# Fitting a minibinder to a Deinococcus mRNA interferase

This site on an mRNA interferase from Deinococcus poses a mixed chemical problem. Leucines and valines on a helix and a neighbouring strand offer a greasy patch, while acidic side chains and arginines lie around it. A binder has to cover the hydrophobic surface without burying polar groups that have no partner.

The target sequence is: MRRGEVWDIRYPLVARENSEPYGHGPVVIISSDRFNESAIRTVLIAVLTSNLRLERAPGNVLLIADSGNGLASDSVLNVSQLLVVDKARLVSRRGAIDEVSLELLDRGLKLVLALI

The starting minibinder, 63 residues long, is: MPYTEEEREQAFSLIDQLMEKNPIITNKAIQKVMKENGGGKLTSKSLQKLKKLAERLLEEEKQ

Predicted structure:
């Protein structure tokens, strides 16, 4: 498990009374490789959605589906939906996002978390 | 590494300005240019292409 990898994950991620099914598709690992390689049982992920209107939200990243990332359709990486999940919920690896998308993700996270 | 921190920041500081104004157009344009110019890798060449794209889009917004 490495930062920027695209993984299938077991849903639901969070039990909510009024939540829509969100991304019955994959997630992106955002925790550092040092954390992911440790004995810590969890990773931090960001949710992917096929609702492309969410690319309007500040910090979100459009991902064009390709063989490298393993996405079936173009998706938005939602930096406003950051979750802690058990590593055991990550089912299979689809691929990884490219370097430009990693840079945009870093800048989006800094914006959302006020680290700029 | 195939690029400097200065090259990276020169391109992405302009992109930050564009993202604040029009994130949809900026996201699509960046992804297209980067896929066409290095498959999404950051190099001095691809960063120069990205910087030129950002300069053009910023100039178009002034009209």
């Amino acid at each position: 498990m490495r930062r920027g990898e695209v993984w299938d994950i077991r849903y639901p991620l969070v039990a909510r009374e009024n939540s829509e099914p969100y991304g019955h598709g994959p997630v992106v690992i955002i925790s550092s490789d040092r954390f992911n390689e440790s004995a810590i049982r969890t990773v931090l992920i960001a949710v992917l959605t096929s609702n492309l209107r969410l690319e309007r939200a500040p910090g979100n990243v459009l991902l064009i589906a390709d063989s490298g990332n393993g996405l079936a359709s173009d998706s938005v990486l939602n930096v406003s939906q950051l979750l802690v999940v058990d590593k055991a919920r990550l089912v299979s690896r689809r691929g990884a996002i490219d370097e430009v998308s990693l840079e945009l993700l870093d800048r989006g996270l800094k914006l959302v978390l006020a680290l700029i | 590494m195939p690029y400097t921190e200065e090259e990276r920041e020169q391109a992405f500081s302009l992109i930050d300005q564009l993202m604040e104004k029009n994130p949809i157009i900026t996201n699509k344009a960046i992804q297209k240019v980067m896929k066409e110019n290095g498959g999404g890798k950051l190099t001095s060449k691809s960063l120069q292409k990205l910087k030129k794209l950002a300069e053009r889009l910023l100039e178009e917004e002034k009209q």

All structures and outcomes here are computed by a structure prediction model, with no experimental check. Each design is made from the best so far, the incumbent, and compared with it. Substitutions are always in the binder.

## 1. Leucine 42 to phenylalanine

Leu42, in a binder loop, rests against target Glu99 and Val100 and hydrogen bonds to Glu99 through its backbone. With phenylalanine, the model finds binding less likely. The ring keeps these contacts and reaches target Glu103, but binder Glu9 loses a salt bridge and Gly40 a backbone hydrogen bond. The extra bulk may shift the binder.

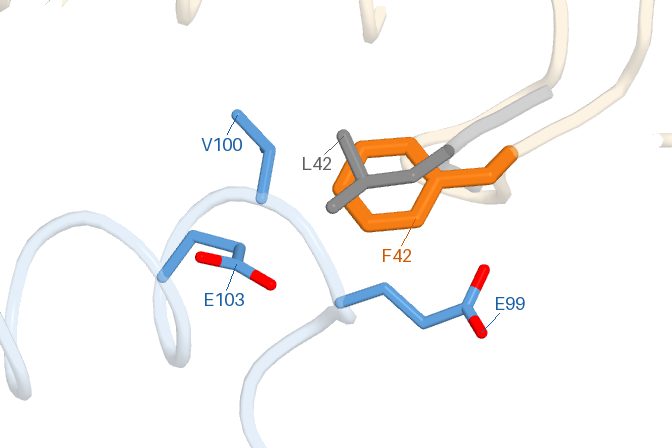
Leucine 42 to phenylalanine, with the old side chain gray, the new one orange, and target Glu99, Val100 and Glu103 blue. In every panel, a dashed line is a polar contact in that particular model; the description keeps to bonds found in a majority of the models.

## 2. Asparagine 27 to leucine

Asn27, on the binder's second helix, lies against target Leu62. Leucine makes the design far less likely to bind, by the model, which can no longer place it with confidence. One possible reason is that the nearby target backbone needs a polar partner.

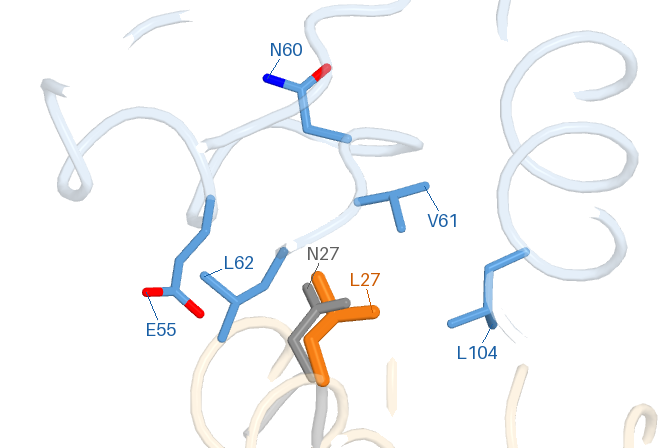
Asparagine 27 to leucine, laid onto the earlier design's pose, near target Asn60, Val61 and Leu62.

## 3. Asparagine 27 to glutamine and isoleucine 30 to valine

On the second helix, Asn27 touches target Leu62 and Ile30 touches target Leu104. The model rates this design more likely to bind, and it becomes the incumbent, carrying both substitutions forward.

Gln27 hydrogen bonds to the backbone of target Asn60 and Leu62 and lies against Glu55, Val61 and Leu62. Val30 only grazes target Val100. Glutamine's extra methylene plausibly brings its amide within reach of the backbone, although the two substitutions cannot be credited separately.

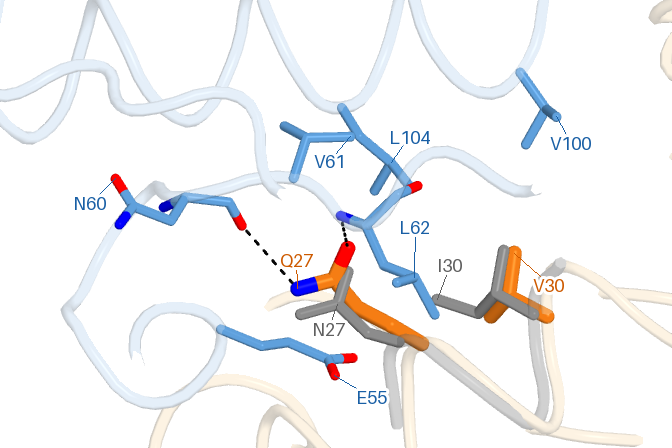
Asparagine 27 to glutamine and isoleucine 30 to valine, with target Asn60, Leu62, Val100 and Leu104.

## 4. Lysine 35 to leucine

Lys35, on the second helix, forms a salt bridge with target Asp66. Binding becomes far less likely in the model, and no reliable pose emerges. Leucine cannot pair with a carboxylate, and it probably suits this acidic edge poorly.

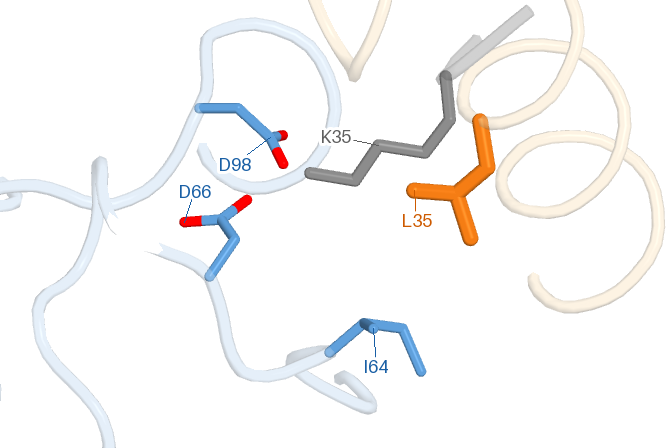
Lysine 35 to leucine, with target Ile64, Asp66 and Asp98.

## 5. Phenylalanine 12 to tryptophan

From the first helix, Phe12 nestles among target Val100, Glu103, Leu104 and Arg107. The tryptophan design is predicted to be far less likely to bind. The indole misses Val100, and despite some new contacts elsewhere, the salt bridge from binder Glu9 to target Arg107 disappears. The larger ring seems to change how the binder sits.

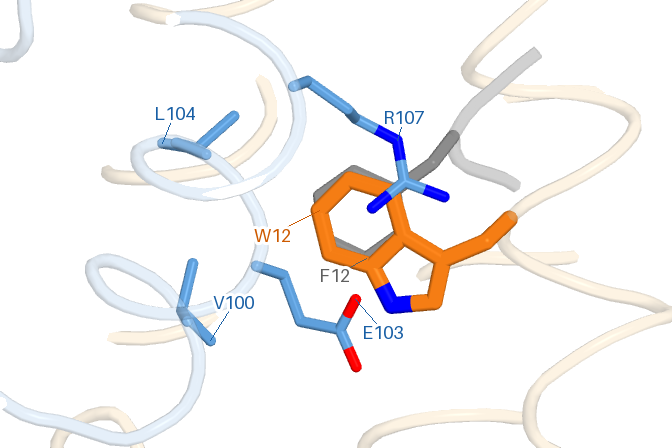
Phenylalanine 12 to tryptophan, among target Val100, Glu103, Leu104 and Arg107.

## 6. Isoleucine 24 to tryptophan and lysine 41 to glutamate

Ile24, on the second helix, contacts target Glu55 and Arg56, while Lys41 in the loop leans on target Glu99. Together the substitutions lower the modelled likelihood of binding. Trp24 trades target Arg56 for Leu62, and Glu41 brings a negative charge close to Glu99. Altered packing, repulsion or both could be responsible.

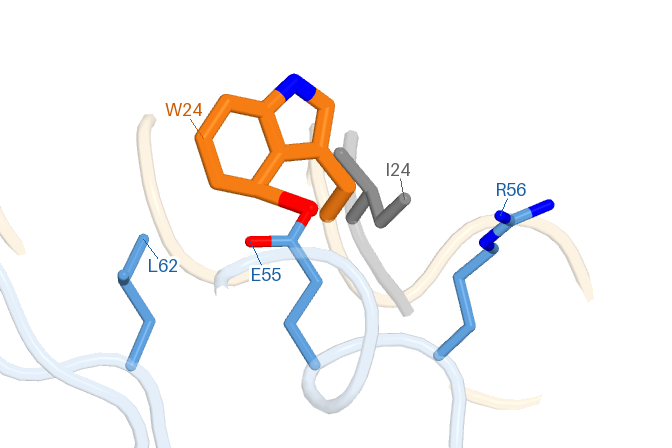
Isoleucine 24 to tryptophan, beside target Glu55, Arg56 and Leu62.

## 7. Lysine 35 to arginine

Arginine keeps the positive charge with which Lys35 pairs with target Asp66. By the model, this design is less likely to bind. Arg35 makes no salt bridge and merely brushes target Ile64, suggesting that shape matters here as well as charge.

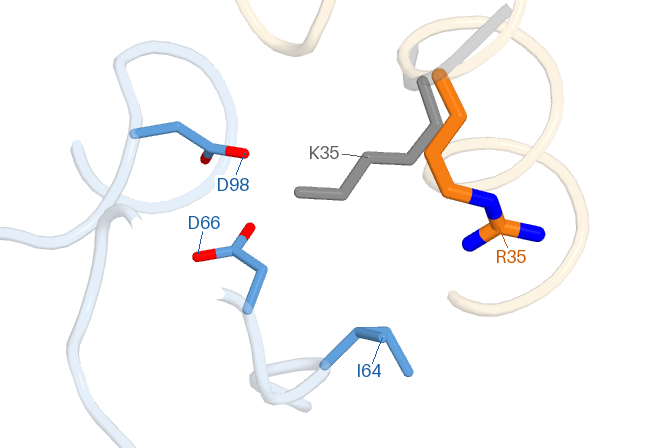
Lysine 35 to arginine, with target Ile64, Asp66 and Asp98.

## 8. Glycine 40 to histidine

Gly40, in the loop, makes backbone-to-backbone hydrogen bonds with target Glu99 and Val100. Histidine leaves binding less likely, according to the model. His40 touches target Asp98, but the backbone bonds are gone. Glycine can adopt conformations that strain other residues, and the loop may need that freedom.

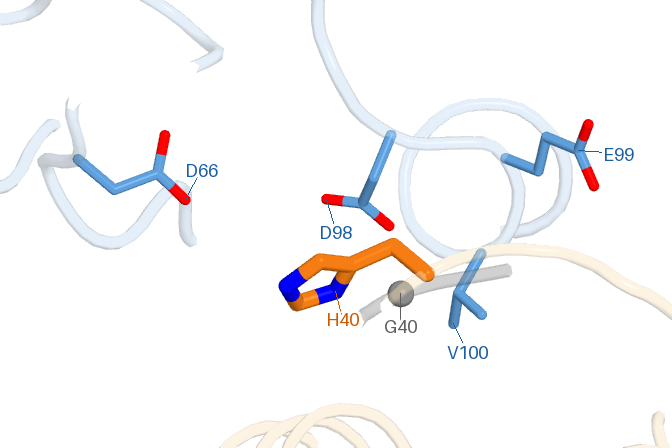
Glycine 40 to histidine, near target Asp98, Glu99 and Val100.

## 9. Lysine 35 to threonine

A short, neutral side chain replaces the lysine that reaches target Asp66. The model judges the design far less likely to bind and leaves its placement uncertain. Both neutral replacements fare worse than arginine, which points to a role for positive charge. Threonine's low helix propensity may add to the cost.

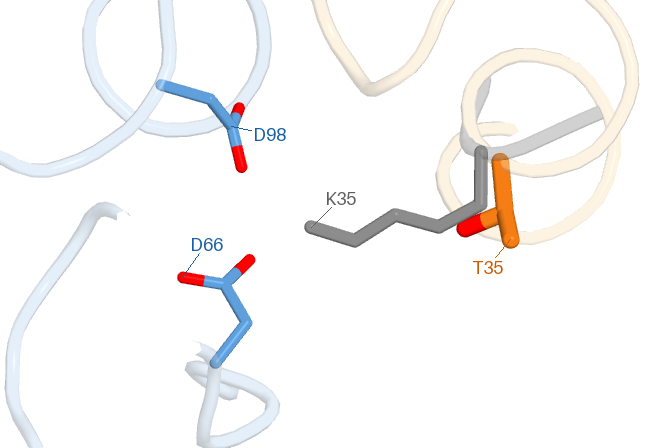
Lysine 35 to threonine, with target Asp66 and Asp98.

## 10. Isoleucine 24 to histidine and leucine 42 to glycine

Ile24 meets target Glu55 and Arg56, and Leu42 covers target Glu99 and Val100. The predicted likelihood of binding falls sharply, leaving no trustworthy pose to inspect. Losing hydrophobic side chains in two places may loosen the interface, but neither substitution can be singled out.

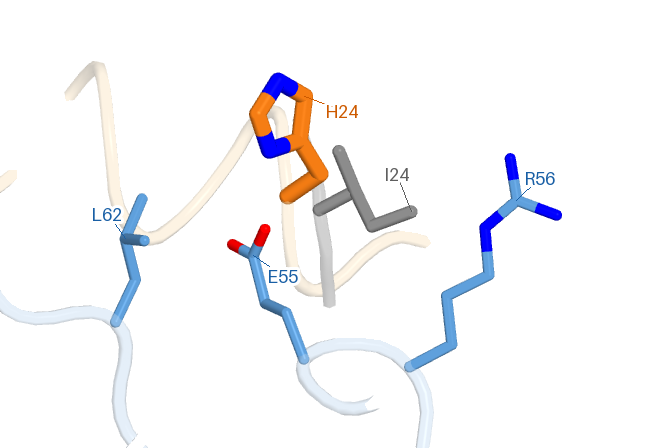
Isoleucine 24 to histidine, beside target Glu55, Arg56 and Leu62.

## 11. Phenylalanine 12 to leucine and proline 23 to alanine

Phe12 sits on the target helix around Leu104, and Pro23, early in the binder's second helix, touches target Arg56. This pair is far less likely to bind in the model, which settles on no dependable arrangement. Leucine may underfill the ring's space, or the helix may miss proline's rigidity.

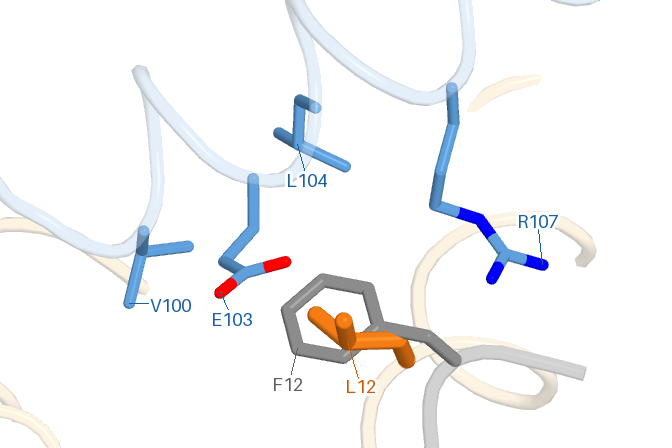
Phenylalanine 12 to leucine, among target Val100, Glu103, Leu104 and Arg107.

## 12. Arginine 8 to lysine and glutamate 9 to lysine

On the first helix, Arg8 forms a salt bridge with target Glu103 but lies near the like charge of target Arg107, which pairs with binder Glu9. The model finds the design about as likely to bind as the incumbent, which stays. Lys8 keeps its bridge without crowding Arg107, while Lys9 has no lasting target contact. A gain and a loss may be cancelling.

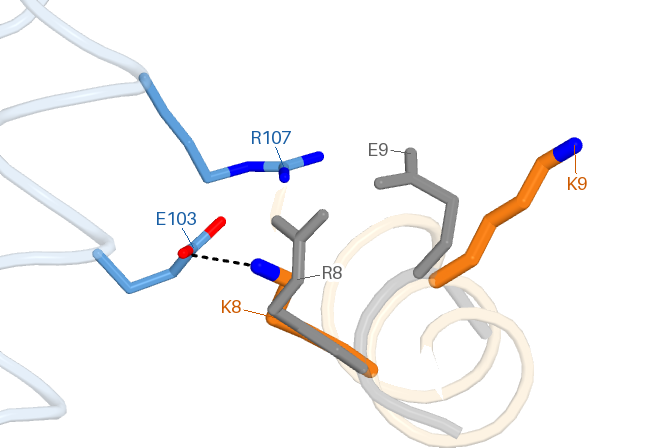
Arginine 8 to lysine and glutamate 9 to lysine, with target Glu103 and Arg107.

## 13. Valine 30 to leucine

Val30 makes only glancing contact with target Val100. With leucine, predicted binding is far less likely. Leu30 presses more fully on Val100, but binder Gln27 loses its hydrogen bond to target Asn60, and binder Ile24 leaves target Arg56. Leucine's shape may nudge the second helix out of position.

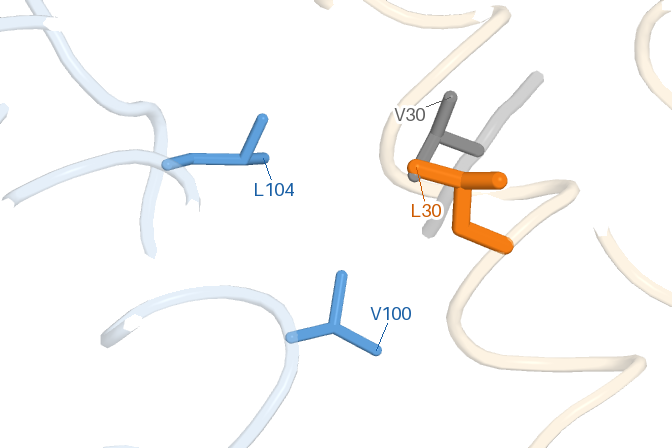
Valine 30 to leucine, facing target Val100 and Leu104.

## 14. Glutamine 31 to glutamate and lysine 41 to asparagine

Gln31, on the second helix, hydrogen bonds to target Ser101 and the backbone of Leu62, and touches Ile64. Binder Lys41 rests on target Glu99. The model makes this design far less likely to bind.

Glu31 retains only the Ile64 contact, and Asn41 scarcely reaches Glu99. A carboxylate cannot donate hydrogen bonds as an amide does, which could explain the loss, though position 41 may contribute.

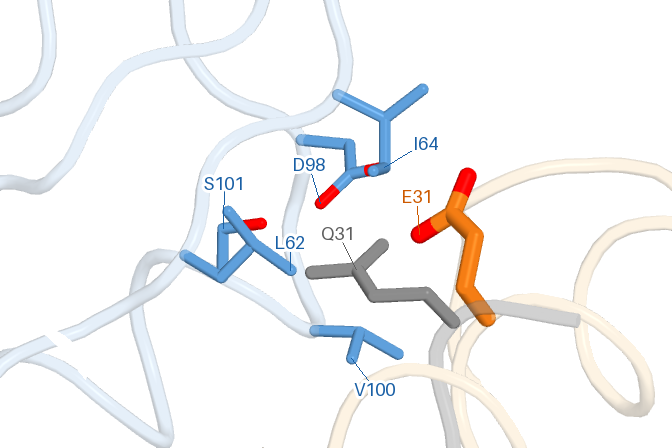
Glutamine 31 to glutamate, with target Leu62, Ile64, Asp98 and Ser101.

## 15. Arginine 8 to lysine

Arg8, paired with target Glu103 and close to target Arg107, now changes alone. Binding is more likely by the model, so Lys8 joins the incumbent. It keeps the salt bridge and packing with Glu103 while apparently easing repulsion from Arg107. This supports the idea that Lys9 masks a benefit in design 12.

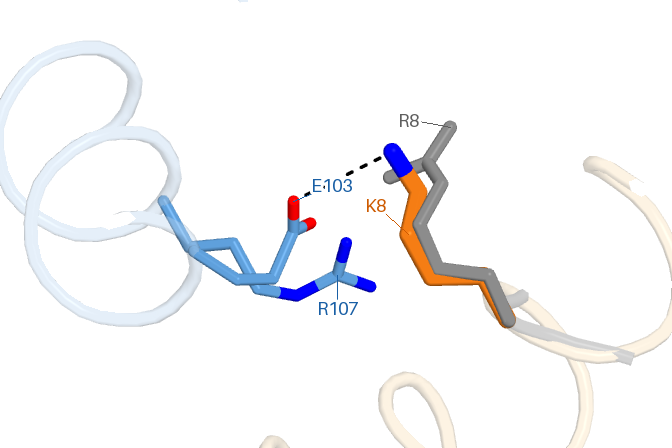
Arginine 8 to lysine, with target Glu103 and Arg107.

## 16. Glutamate 9 to arginine

This substitution reverses the charge of Glu9, a salt bridge partner of target Arg107. The design comes out less likely to bind in the model. Arg9 finds no stable contact, like Lys9 before it, so the lost charge pair is the probable cost.

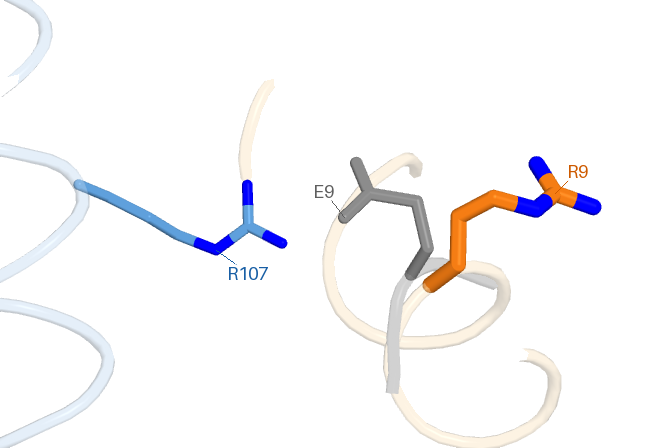
Glutamate 9 to arginine, near target Arg107.

## 17. Leucine 47 to isoleucine

Leu47, on the third helix, has no consistent contact with the target. The model rates the isoleucine design more likely to bind, and it becomes the incumbent.

Ile47 also stays off the target. Elsewhere, binder Met34 gains contact with target Asp98 and binder Leu50 with target Val100, while binder Gln31 loses its bond to target Ser101. Repacking within the binder is possible, but the contacts do not establish a cause.

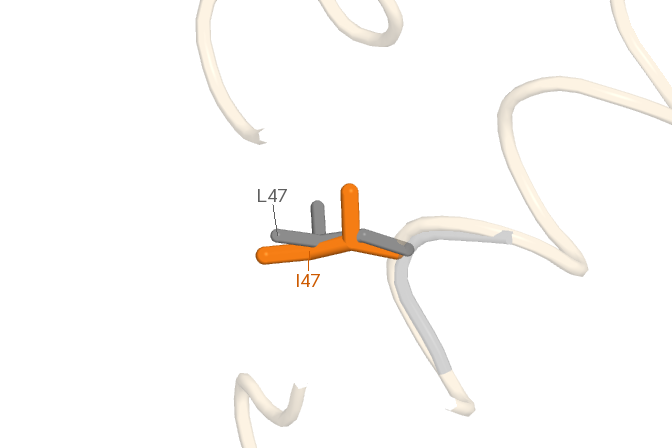
Leucine 47 to isoleucine, with no target residue close enough to be drawn.

## 18. Leucine 42 to isoleucine

Leu42, lying against target Glu99 and Val100, is exchanged for its isomer. By the model, binding becomes far less likely. Ile42 keeps the same contacts, but those just gained by binder Met34 and Leu50 vanish. Branching nearer the backbone may disturb the loop, though the contacts hardly explain so large a drop.

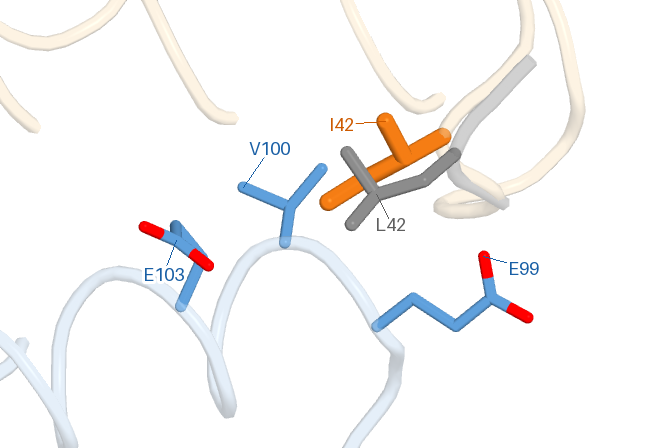
Leucine 42 to isoleucine, with target Glu99, Val100 and Glu103.

## 19. Methionine 19 to arginine

Met19, on the first helix, just skims target Asn60. Arginine makes the design less likely to bind in the model. Arg19 hydrogen bonds to the Asn60 backbone and touches target Leu104, while binder Met34 loses target Asp98. Drawing a charge out of water beside a leucine may cost more than the new contacts return.

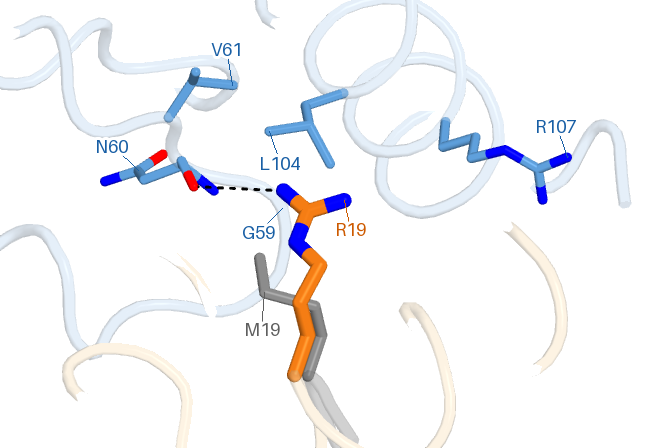
Methionine 19 to arginine, near target Asn60, Leu104 and Arg107.

## What the target wants from a binder

The best overall is design 17, which combines Lys8, Gln27, Val30 and Ile47. The model finds it far more likely to bind than the start and is confident of its interface.

Its sequence is: MPYTEEEKEQAFSLIDQLMEKNPIITQKAVQKVMKENGGGKLTSKSIQKLKKLAERLLEEEKQ

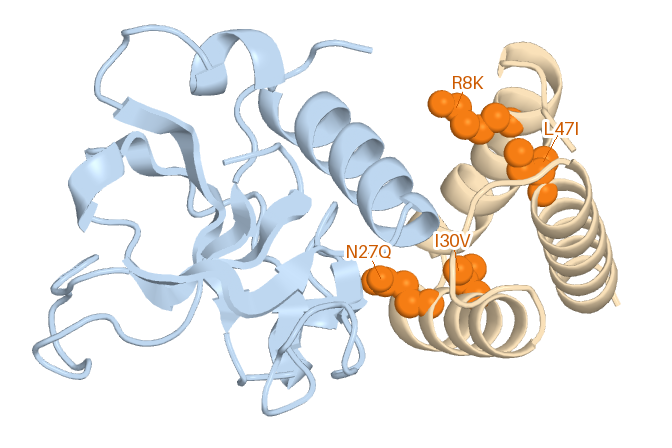
The final complex, with the target pale blue, the binder pale orange and the side chains that differ from the start as orange spheres.

On the binder's first helix, the predictions favor a phenyl ring at position 12, over target Val100 and Leu104, flanked by matched charges. Lys8 pairs with target Glu103, and the acidic Glu9 and Asp16 with target Arg107.

On the second helix, they favor long neutral amides at 27 and 31 to bond with the target backbone around Leu62. Nonpolar Pro23, Ile24 and Met34 supply packing, and valine is preferred to leucine at 30. Lysine beats every replacement tried at 35, although its salt bridge is not among the final contacts.

In the loop, they favor glycine at 40 and leucine at 42 against target Glu99 and Val100. On the third helix, Leu50 adds cover for Val100, and isoleucine at 47 appears to help indirectly.

The predictions argue against larger rings at 12, phenylalanine or isoleucine at 42, leucine at 27, and positive charge at 9 or 19. An added contact often comes with losses elsewhere, so each substitution has to be judged across the whole interface.